Biochemist: What is the target here, and what is being built against it?

Structural biologist: The target is an ArsR family transcriptional regulator from Euryarchaeota, and the sequence may be only one domain of it. Proteins of this family typically bind DNA and switch genes on or off. The binder is a 93-residue helical minibinder. Everything said here about binding, structures and outcomes alike, comes from computation; nothing has been measured.

Biochemist: These are the two starting sequences.
Target: MKKETIDLFFSTKTLQIFLKMDEEDYVANIRHKVGCMYSYTTAKMRAFEKLGLVTSERKGRVVWYKLTDRGRVLREKLKDLVEG
Starting binder: SKKELVEKIFDKAPYGLIDAAEYMEENGFDVGDLEKVEEADSEEEMKEVAEKLVDVISKEVGISKELVKELFDAQEEGDDELFDELLEEVENQ

Computed backbone of the complex, before any changes:
């Protein structure tokens, strides 16, 4: 796992954002699931996109995010670590 | 128009506060140091940036801070119907 990916997921909120998002989801929904700020969630979703873990598509006023294959694989590994 | 300008600003905000701020600067708004907006990482830092952008939008567009905050709240709740209603109110102020 690359250092940049490790540094990003050291935050409990960041980890929860990634683990709790649906396969396809949007920031307003995700932030309610996690209980964090909209802007914070947006910033983390953009960081996931830069790492190739999600892709984005604008649908009207809303930006939707979808897990990539790489994102799905990482999420399963992170779930194994957390749940143990 | 006020409505169109506000709508475009809030079209950028789902990509991040920096994207909204960059658009505002392109339209002649004084949003301050864009590097500080981009570097905000904690929830507290982002709250400070968001509050500054509320002030700038209110001042430069000529609408109340209350209306700007309500637009942000509606977007952040995903309430598109309320957001559209508030957007129409921009023209009334």
Where do they meet?

Structural biologist: The target's site combines helical residues such as Arg31, Tyr38, Ser39, Tyr40 and Arg46 with strand residues Arg58 and Val63 and loop residues Met37 and Arg61. In the starting model, binder helix 1 lies near target Arg58, Arg61 and Val63, with Asp11 paired to Arg58. Binder helix 2 places Leu17 on Ser39 and Asp19 by Arg46. Helix 4 brings Glu43, Met46 and Lys47 to the Met37 region. Helix 5 sets Glu76 against Tyr38 and Glu77 beside Arg31, while helix 6 offers Phe83 and Asp84 to Arg61.

Biochemist: Trial 1 combines Glu7→Gln/Tyr15→Trp on binder helix 1 with Glu43→Pro on helix 4. How does it fare?

Structural biologist: It comes out behind the starting design in the prediction, so the start remains the incumbent. Before the change, Glu7 forms a salt bridge with target Arg61, Tyr15 packs on Val63 and bonds to Arg46 through its backbone, and Glu43 packs around Met37 and hydrogen-bonds to that residue's backbone. The variant yields no reliable arrangement, so its new contacts can't be read. Proline often disturbs helices, which may matter at 43, but the trial can't separate the three replacements.

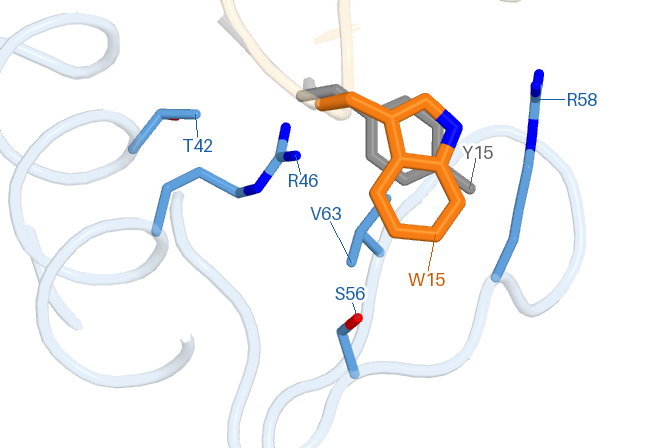
Close-up of Tyr15→Trp in Trial 1, with the old side chain gray, the new one orange and target residues Thr42, Arg46, Ser56, Arg58 and Val63 blue. Dashes in these pictures mark polar contacts in a single prediction; some don't hold up in repeat predictions, and the text doesn't count them.

Biochemist: Trial 2 is a single replacement on binder helix 2, Ile18→Phe. What does the larger, aromatic side chain do?

Structural biologist: It is computed to be favorable, and the design carrying Phe18 becomes the incumbent. The contacts don't say why: neither Ile18 nor Phe18 holds a steady contact with the target. Any benefit must be indirect, and its route is unknown.

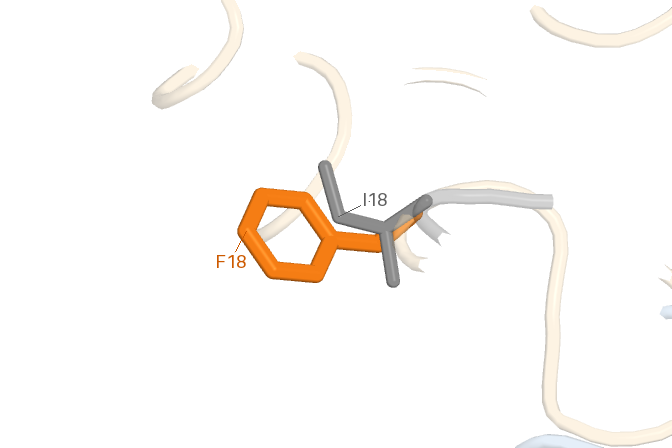
Close-up of Ile18→Phe in Trial 2, where no target residue is close enough to be drawn.

Biochemist: Trial 3 takes that design and makes Glu77→Gln on helix 5. The size hardly changes, but the charge goes. What follows?

Structural biologist: Predicted affinity decreases sharply, and the incumbent stays. Glu77 forms a salt bridge with target Arg31 and hydrogen-bonds to His32. With Gln77 the model no longer settles on a dependable pose. Since the two side chains are so similar in size, the missing negative charge opposite Arg31 is the likely cause.

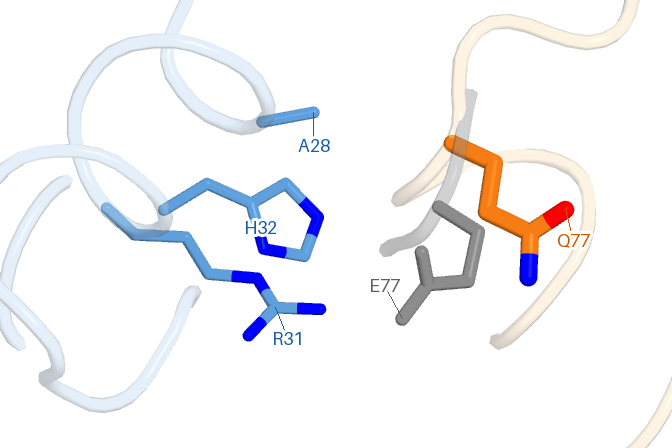
Close-up of Glu77→Gln in Trial 3, with target residues Ala28, Arg31 and His32.

Biochemist: Trial 4 tests Asp84→Trp on helix 6, a small acid exchanged for a large aromatic. Does the complex accept it?

Structural biologist: No, it is predicted to destabilize the complex strongly, and the incumbent is kept. Asp84 pairs with target Arg61 in a salt bridge, whereas the Trp84 model gives no interface that can be trusted. The lost charge, the added bulk or both could be to blame; this replacement alone can't tell them apart.

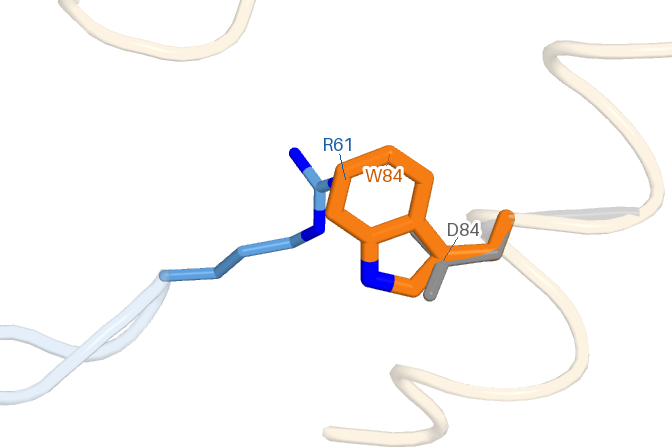
Close-up of Asp84→Trp in Trial 4, the variant laid onto the earlier design's pose, with target residue Arg61.

Biochemist: Trial 5 returns position 18 to its original residue, Phe18→Ile, and adds Lys8→Glu on helix 1 and Glu85→Lys on helix 6. Where does that land?

Structural biologist: It comes out far behind in the prediction, so Phe18 stays in the incumbent. None of the three original residues has a steady target contact, and the variant's own pose is too uncertain to interpret. The contacts therefore offer no explanation. The result agrees with Trial 2 about position 18, but the two charge reversals could equally be responsible.

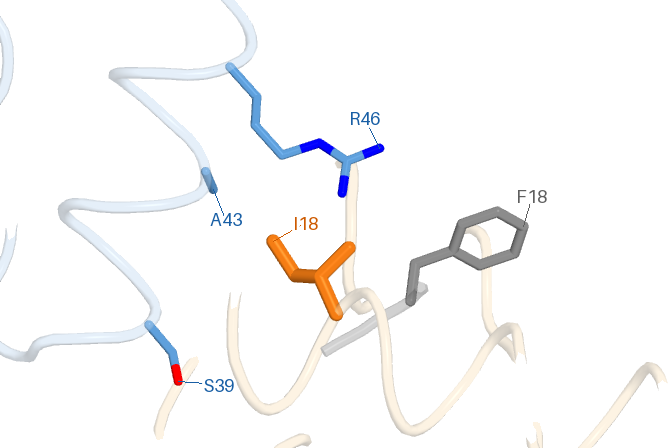
Close-up of Phe18→Ile in Trial 5, with target residues Ser39, Ala43 and Arg46.

Biochemist: Trial 6 is Glu76→Gln, next door to Glu77 on helix 5. Does this charge matter too?

Structural biologist: The prediction barely moves, and the incumbent is retained. Gln76 packs on target Tyr38 just as Glu76 does, so a polar side chain of this size seems sufficient without the charge. Elsewhere the contacts shift: Gln75 and Asp80 of the binder now engage Arg61, while Glu77 loses its salt bridge with Arg31, though it still carries its charge.

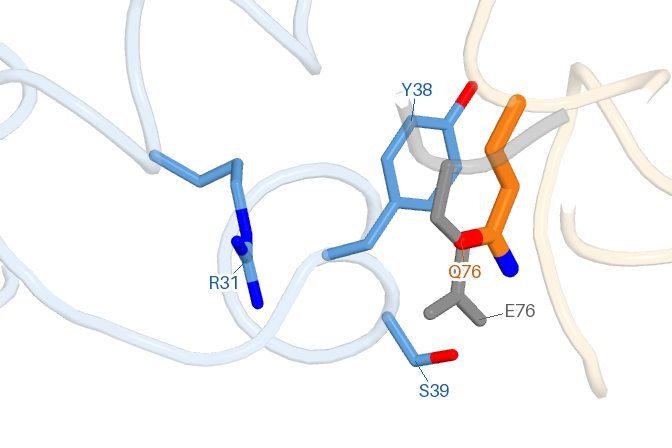
Close-up of Glu76→Gln in Trial 6, with target residues Arg31, Tyr38 and Ser39.

Biochemist: Trial 7 brings together Lys47→Phe on helix 4 and Phe83→Leu/Asp84→Gly on helix 6. What is the verdict?

Structural biologist: The set is computed to be strongly unfavorable, and the incumbent holds. Lys47 only grazes target Met37, but Phe83 packs on Arg61 and Asp84 forms a salt bridge with it. The variant has no pose firm enough to show what replaces them. Helix 6 gives up both an aromatic ring and a charge beside Arg61, a plausible source of the loss, although Phe47 can't be excluded.

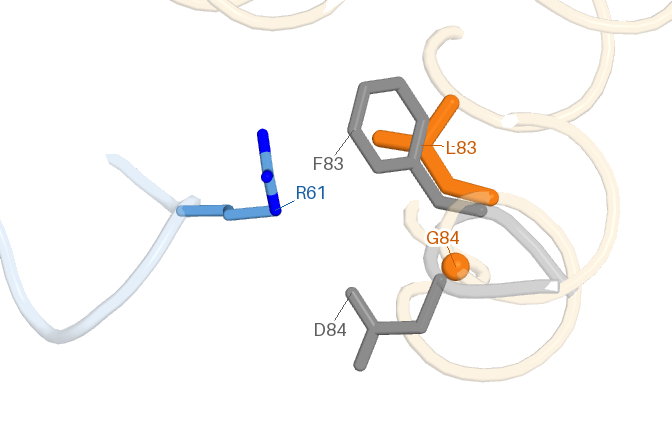
Close-up of Phe83→Leu/Asp84→Gly in Trial 7, with target residue Arg61.

Biochemist: Trial 8 reverses a charge on helix 1: Asp11→Lys. How does the target respond?

Structural biologist: Predicted affinity falls steeply, and Asp11 stays in the incumbent. Asp11 packs on target Arg58, forms a salt bridge with it and also bonds to it through the backbone. Lys11 leaves the model without a convincing pose. The likely reason is repulsion, because lysine sets a positive charge where an arginine had an acidic partner.

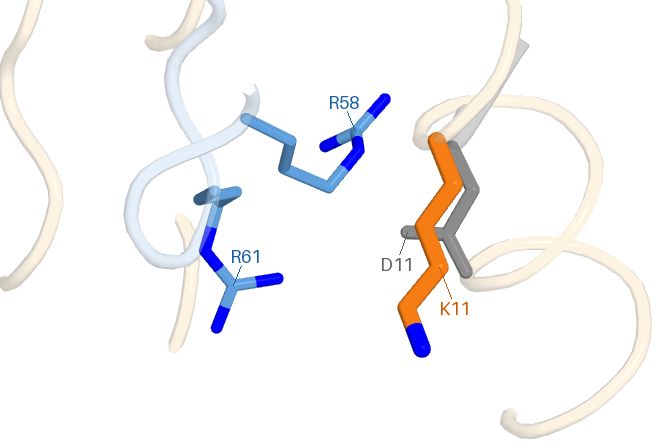
Close-up of Asp11→Lys in Trial 8, with target residues Arg58 and Arg61.

Biochemist: Trial 9 goes back to position 76 with Glu76→Val, which is nonpolar and smaller. Is that tolerated as well?

Structural biologist: It comes out behind the incumbent, which therefore stays. Val76 still packs on target Tyr38, and binder residues Met46 and Phe72 even gain packing, on Met37 and Tyr38 respectively. The contact list thus doesn't account for the loss. Set beside the neutral glutamine, it hints that polarity matters here more than charge.

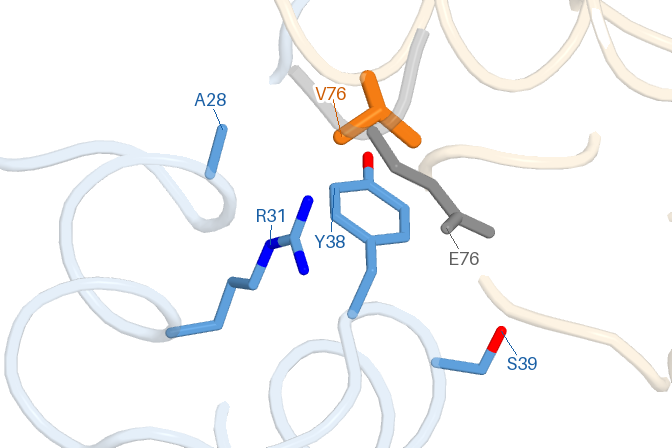
Close-up of Glu76→Val in Trial 9, with target residues Ala28, Arg31, Tyr38 and Ser39.

Biochemist: Trial 10 is Pro14→Leu on helix 1. What happens when the rigid proline gives way to a flexible nonpolar side chain?

Structural biologist: The replacement is predicted to stabilize the complex, and the design with Leu14 and Phe18 is the new incumbent. Pro14 packs on target Val63. Leu14 packs on Arg58 and Arg61 instead, and its backbone bonds to Tyr38. Nearby, Asp11 gains a salt bridge with Arg61 but loses its backbone bond to Arg58. Leucine's longer side chain probably helps it cover the nonpolar stretches of the two arginines.

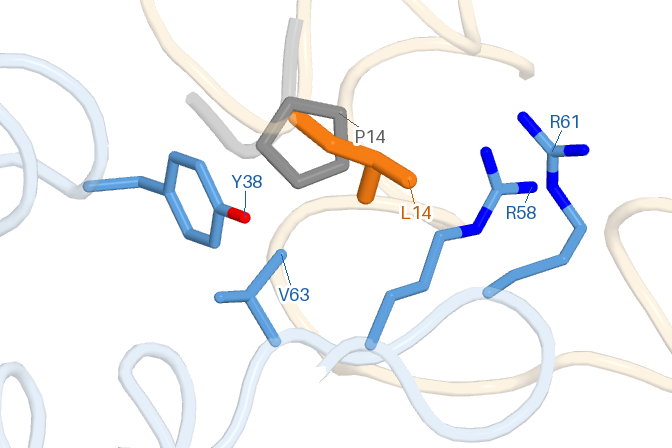
Close-up of Pro14→Leu in Trial 10, with target residues Tyr38, Arg58, Arg61 and Val63.

Biochemist: Trial 11 applies Lys47→Glu to that design, a charge reversal on helix 4. Is it as sensitive as position 11?

Structural biologist: Not according to the prediction, which finds it level with the incumbent; Lys47 is kept. Lys47 packs on target Met37, while Glu47 merely brushes it. Met37 is uncharged, which may be why the sign of the charge counts for little. On helix 1, Asp11 gives up its salt bridge with Arg61 but packs on Arg58, and Leu14 trades its backbone bond to Tyr38 for packing on Val63.

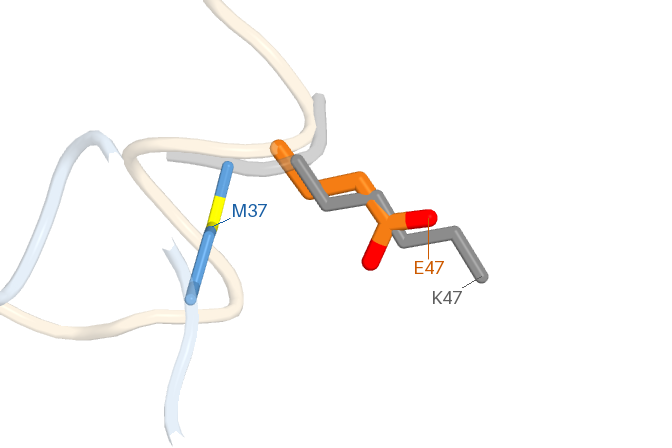
Close-up of Lys47→Glu in Trial 11, with target residue Met37.

Biochemist: Trial 12 swaps in smaller or more flexible nonpolar residues: Phe10→Leu/Tyr15→Met on helix 1 and Glu43→Met on helix 4. Does the interface hold?

Structural biologist: The combination is predicted to destabilize the complex severely, so the incumbent is unchanged. Phe10 scarcely meets target Arg61, but Tyr15 packs on Val63 and bonds to Arg46 through its backbone, and Glu43 packs on Cys36, Met37 and Tyr40 while hydrogen-bonding to the Met37 backbone. No credible pose shows what remains of this. Methionine can't supply glutamate's charge, which may contribute, but the share of each replacement is unresolved.

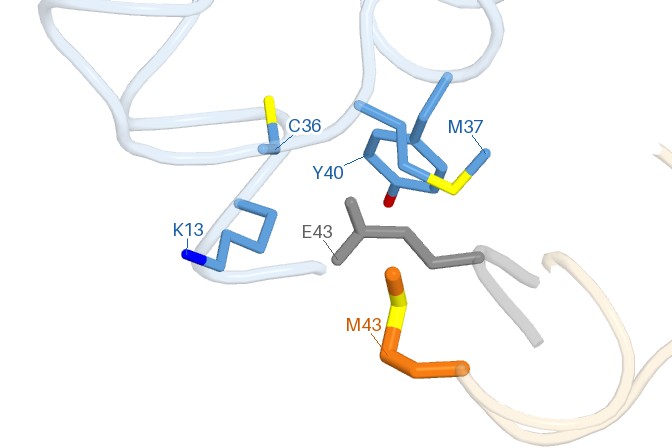
Close-up of Glu43→Met in Trial 12, the variant laid onto the earlier design's pose, with target residues Lys13, Cys36, Met37 and Tyr40.

Biochemist: Trial 13 joins Lys36→Ala on helix 3, Gly78→Val in the loop after helix 5, and Asp84→Asn on helix 6. What comes of it?

Structural biologist: Predicted affinity increases, and all three replacements enter the incumbent. Position 36 has no steady target contact before or after. Gly78 hardly reaches target Ala28 and Val62, whereas Val78 packs on Val62. Asp84, by now only grazing Arg61, becomes an Asn84 without steady contact. Asp11 also gains packing on Arg58, while the backbone bonds from Leu14 to Tyr38 and from Glu76 to Arg31 disappear. The new nonpolar contact between valines is a reasonable candidate for the gain, but the trial doesn't isolate it.

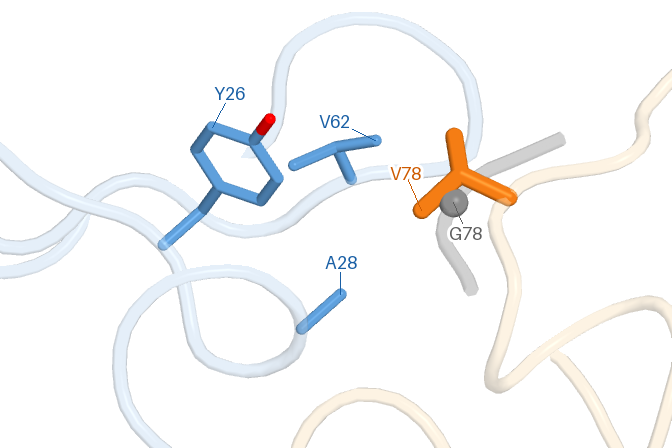
Close-up of Gly78→Val in Trial 13, with target residues Tyr26, Ala28 and Val62.

Biochemist: Trial 14 makes Phe83→Asp on helix 6. With target Arg61 nearby, could an acid stand in for the ring?

Structural biologist: The prediction says it can't: the variant comes out far behind, and Phe83 remains in the incumbent. Phe83 packs on Arg61, and with Asp83 no well-defined complex emerges. Aspartate is much smaller and lacks the aromatic surface, so the chance of a charge pair apparently doesn't make up for the lost packing.

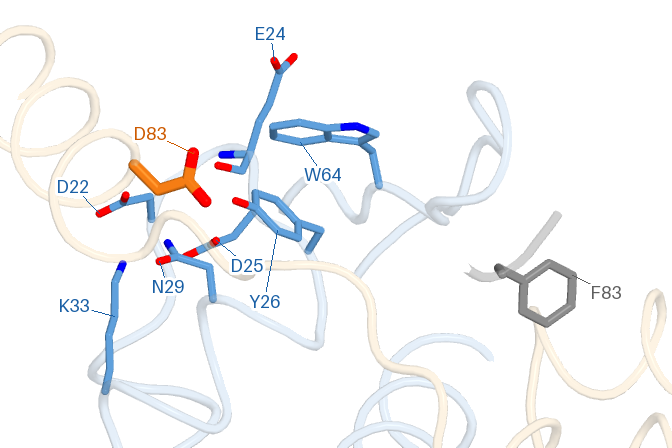
Close-up of Phe83→Asp in Trial 14, the variant laid onto the earlier design's pose, with target residues Asp22, Glu24, Asp25, Tyr26, Asn29, Lys33 and Trp64.

Biochemist: Trial 15 isolates position 43 on helix 4 with Glu43→Tyr. Can an aromatic serve there?

Structural biologist: It is computed to be unfavorable, and the incumbent keeps Glu43. That glutamate forms a salt bridge with target Lys13, packs on Cys36, Met37 and Tyr40, and hydrogen-bonds to the Met37 backbone. Tyr43 retains only the packing on Met37. Tyrosine has no negative charge to offer Lys13, which probably accounts for part of the loss.

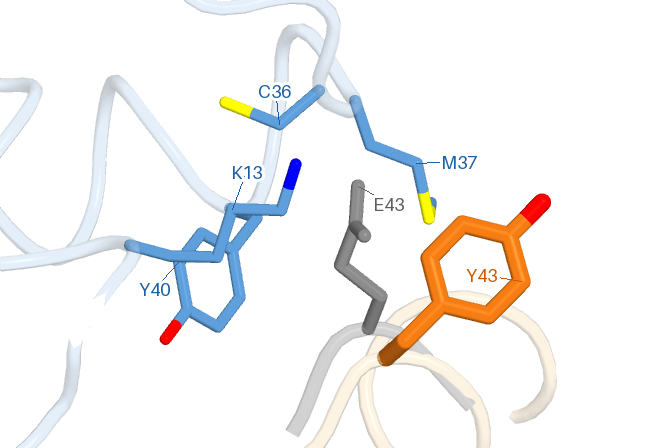
Close-up of Glu43→Tyr in Trial 15, with target residues Lys13, Cys36, Met37 and Tyr40.

Biochemist: Trial 16 is Asp19→Thr on helix 2, which removes another acid. Does it cost anything?

Structural biologist: Essentially nothing in the prediction; the two designs are on a par, and the incumbent stays. Asp19 forms a salt bridge with target Arg46, and Thr19 has no steady contact. Binder residue Met46 gains packing on Met37, which may offset the loss, though that is uncertain.

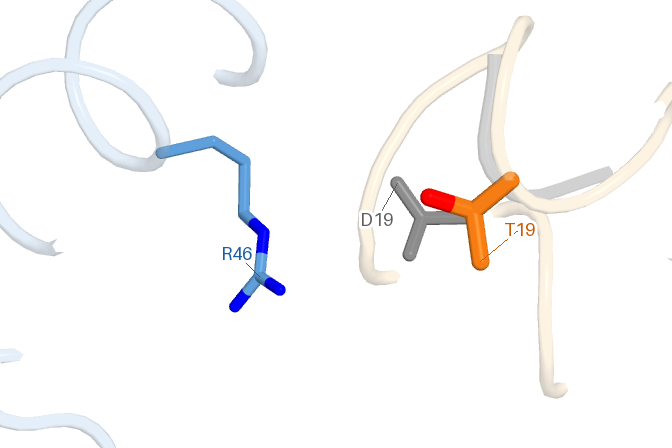
Close-up of Asp19→Thr in Trial 16, with target residue Arg46.

Biochemist: That closes the series. Which design stands at the end?

Structural biologist: The incumbent from Trial 13, which carries Leu14, Phe18, Ala36, Val78 and Asn84 and is predicted to bind far better than the start.
Final binder: SKKELVEKIFDKALYGLFDAAEYMEENGFDVGDLEAVEEADSEEEMKEVAEKLVDVISKEVGISKELVKELFDAQEEVDDELFNELLEEVENQ

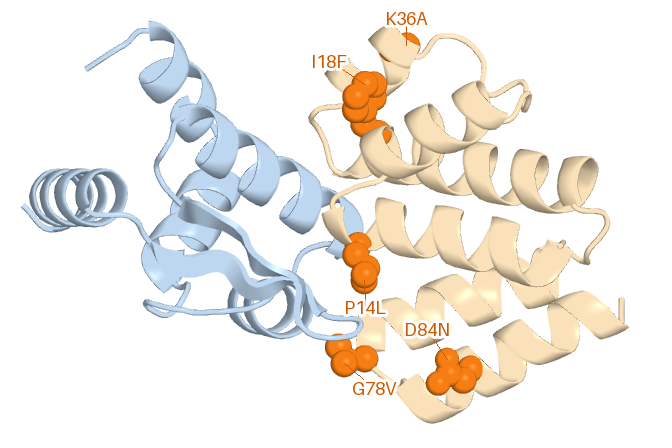
The whole final complex, with the target pale blue, the binder pale orange and the side chains that differ from the start shown as orange spheres.

Biochemist: So what does this target want from a binder?

Structural biologist: The predictions favor acids placed against its basic residues, but only at certain positions. Asp11 faces Arg58 and Arg61, and a lysine there is strongly disfavored. Glu77 faces Arg31, and even glutamine costs a great deal. Glu43 serves Lys13 and the Met37 backbone together, and tyrosine is a poorer substitute; proline and methionine appear there only in losing combinations.

Biochemist: And the nonpolar positions?

Structural biologist: Position 83 favors phenylalanine packed on Arg61. Aspartate fails there in the prediction, and leucine was tried only within a losing set. Position 14 favors leucine over proline, covering Arg58 and Arg61. Valine at 78 suits Val62, though its gain came with two other replacements. Phenylalanine at 18 is favored over isoleucine for reasons the contacts don't reveal.

Biochemist: Where is there freedom, and what should a designer avoid?

Structural biologist: Glutamine at 76, glutamate at 47 and threonine at 19 are all predicted to be neutral, so not every charge near the interface is essential. Valine at 76 is less favorable, so a polar residue looks safer there. Position 84 disfavors tryptophan but accepts asparagine within a winning set. Above all, the predictions advise against putting a positive charge at 11, neutralizing 77, or giving up the aromatic ring at 83 for an acid.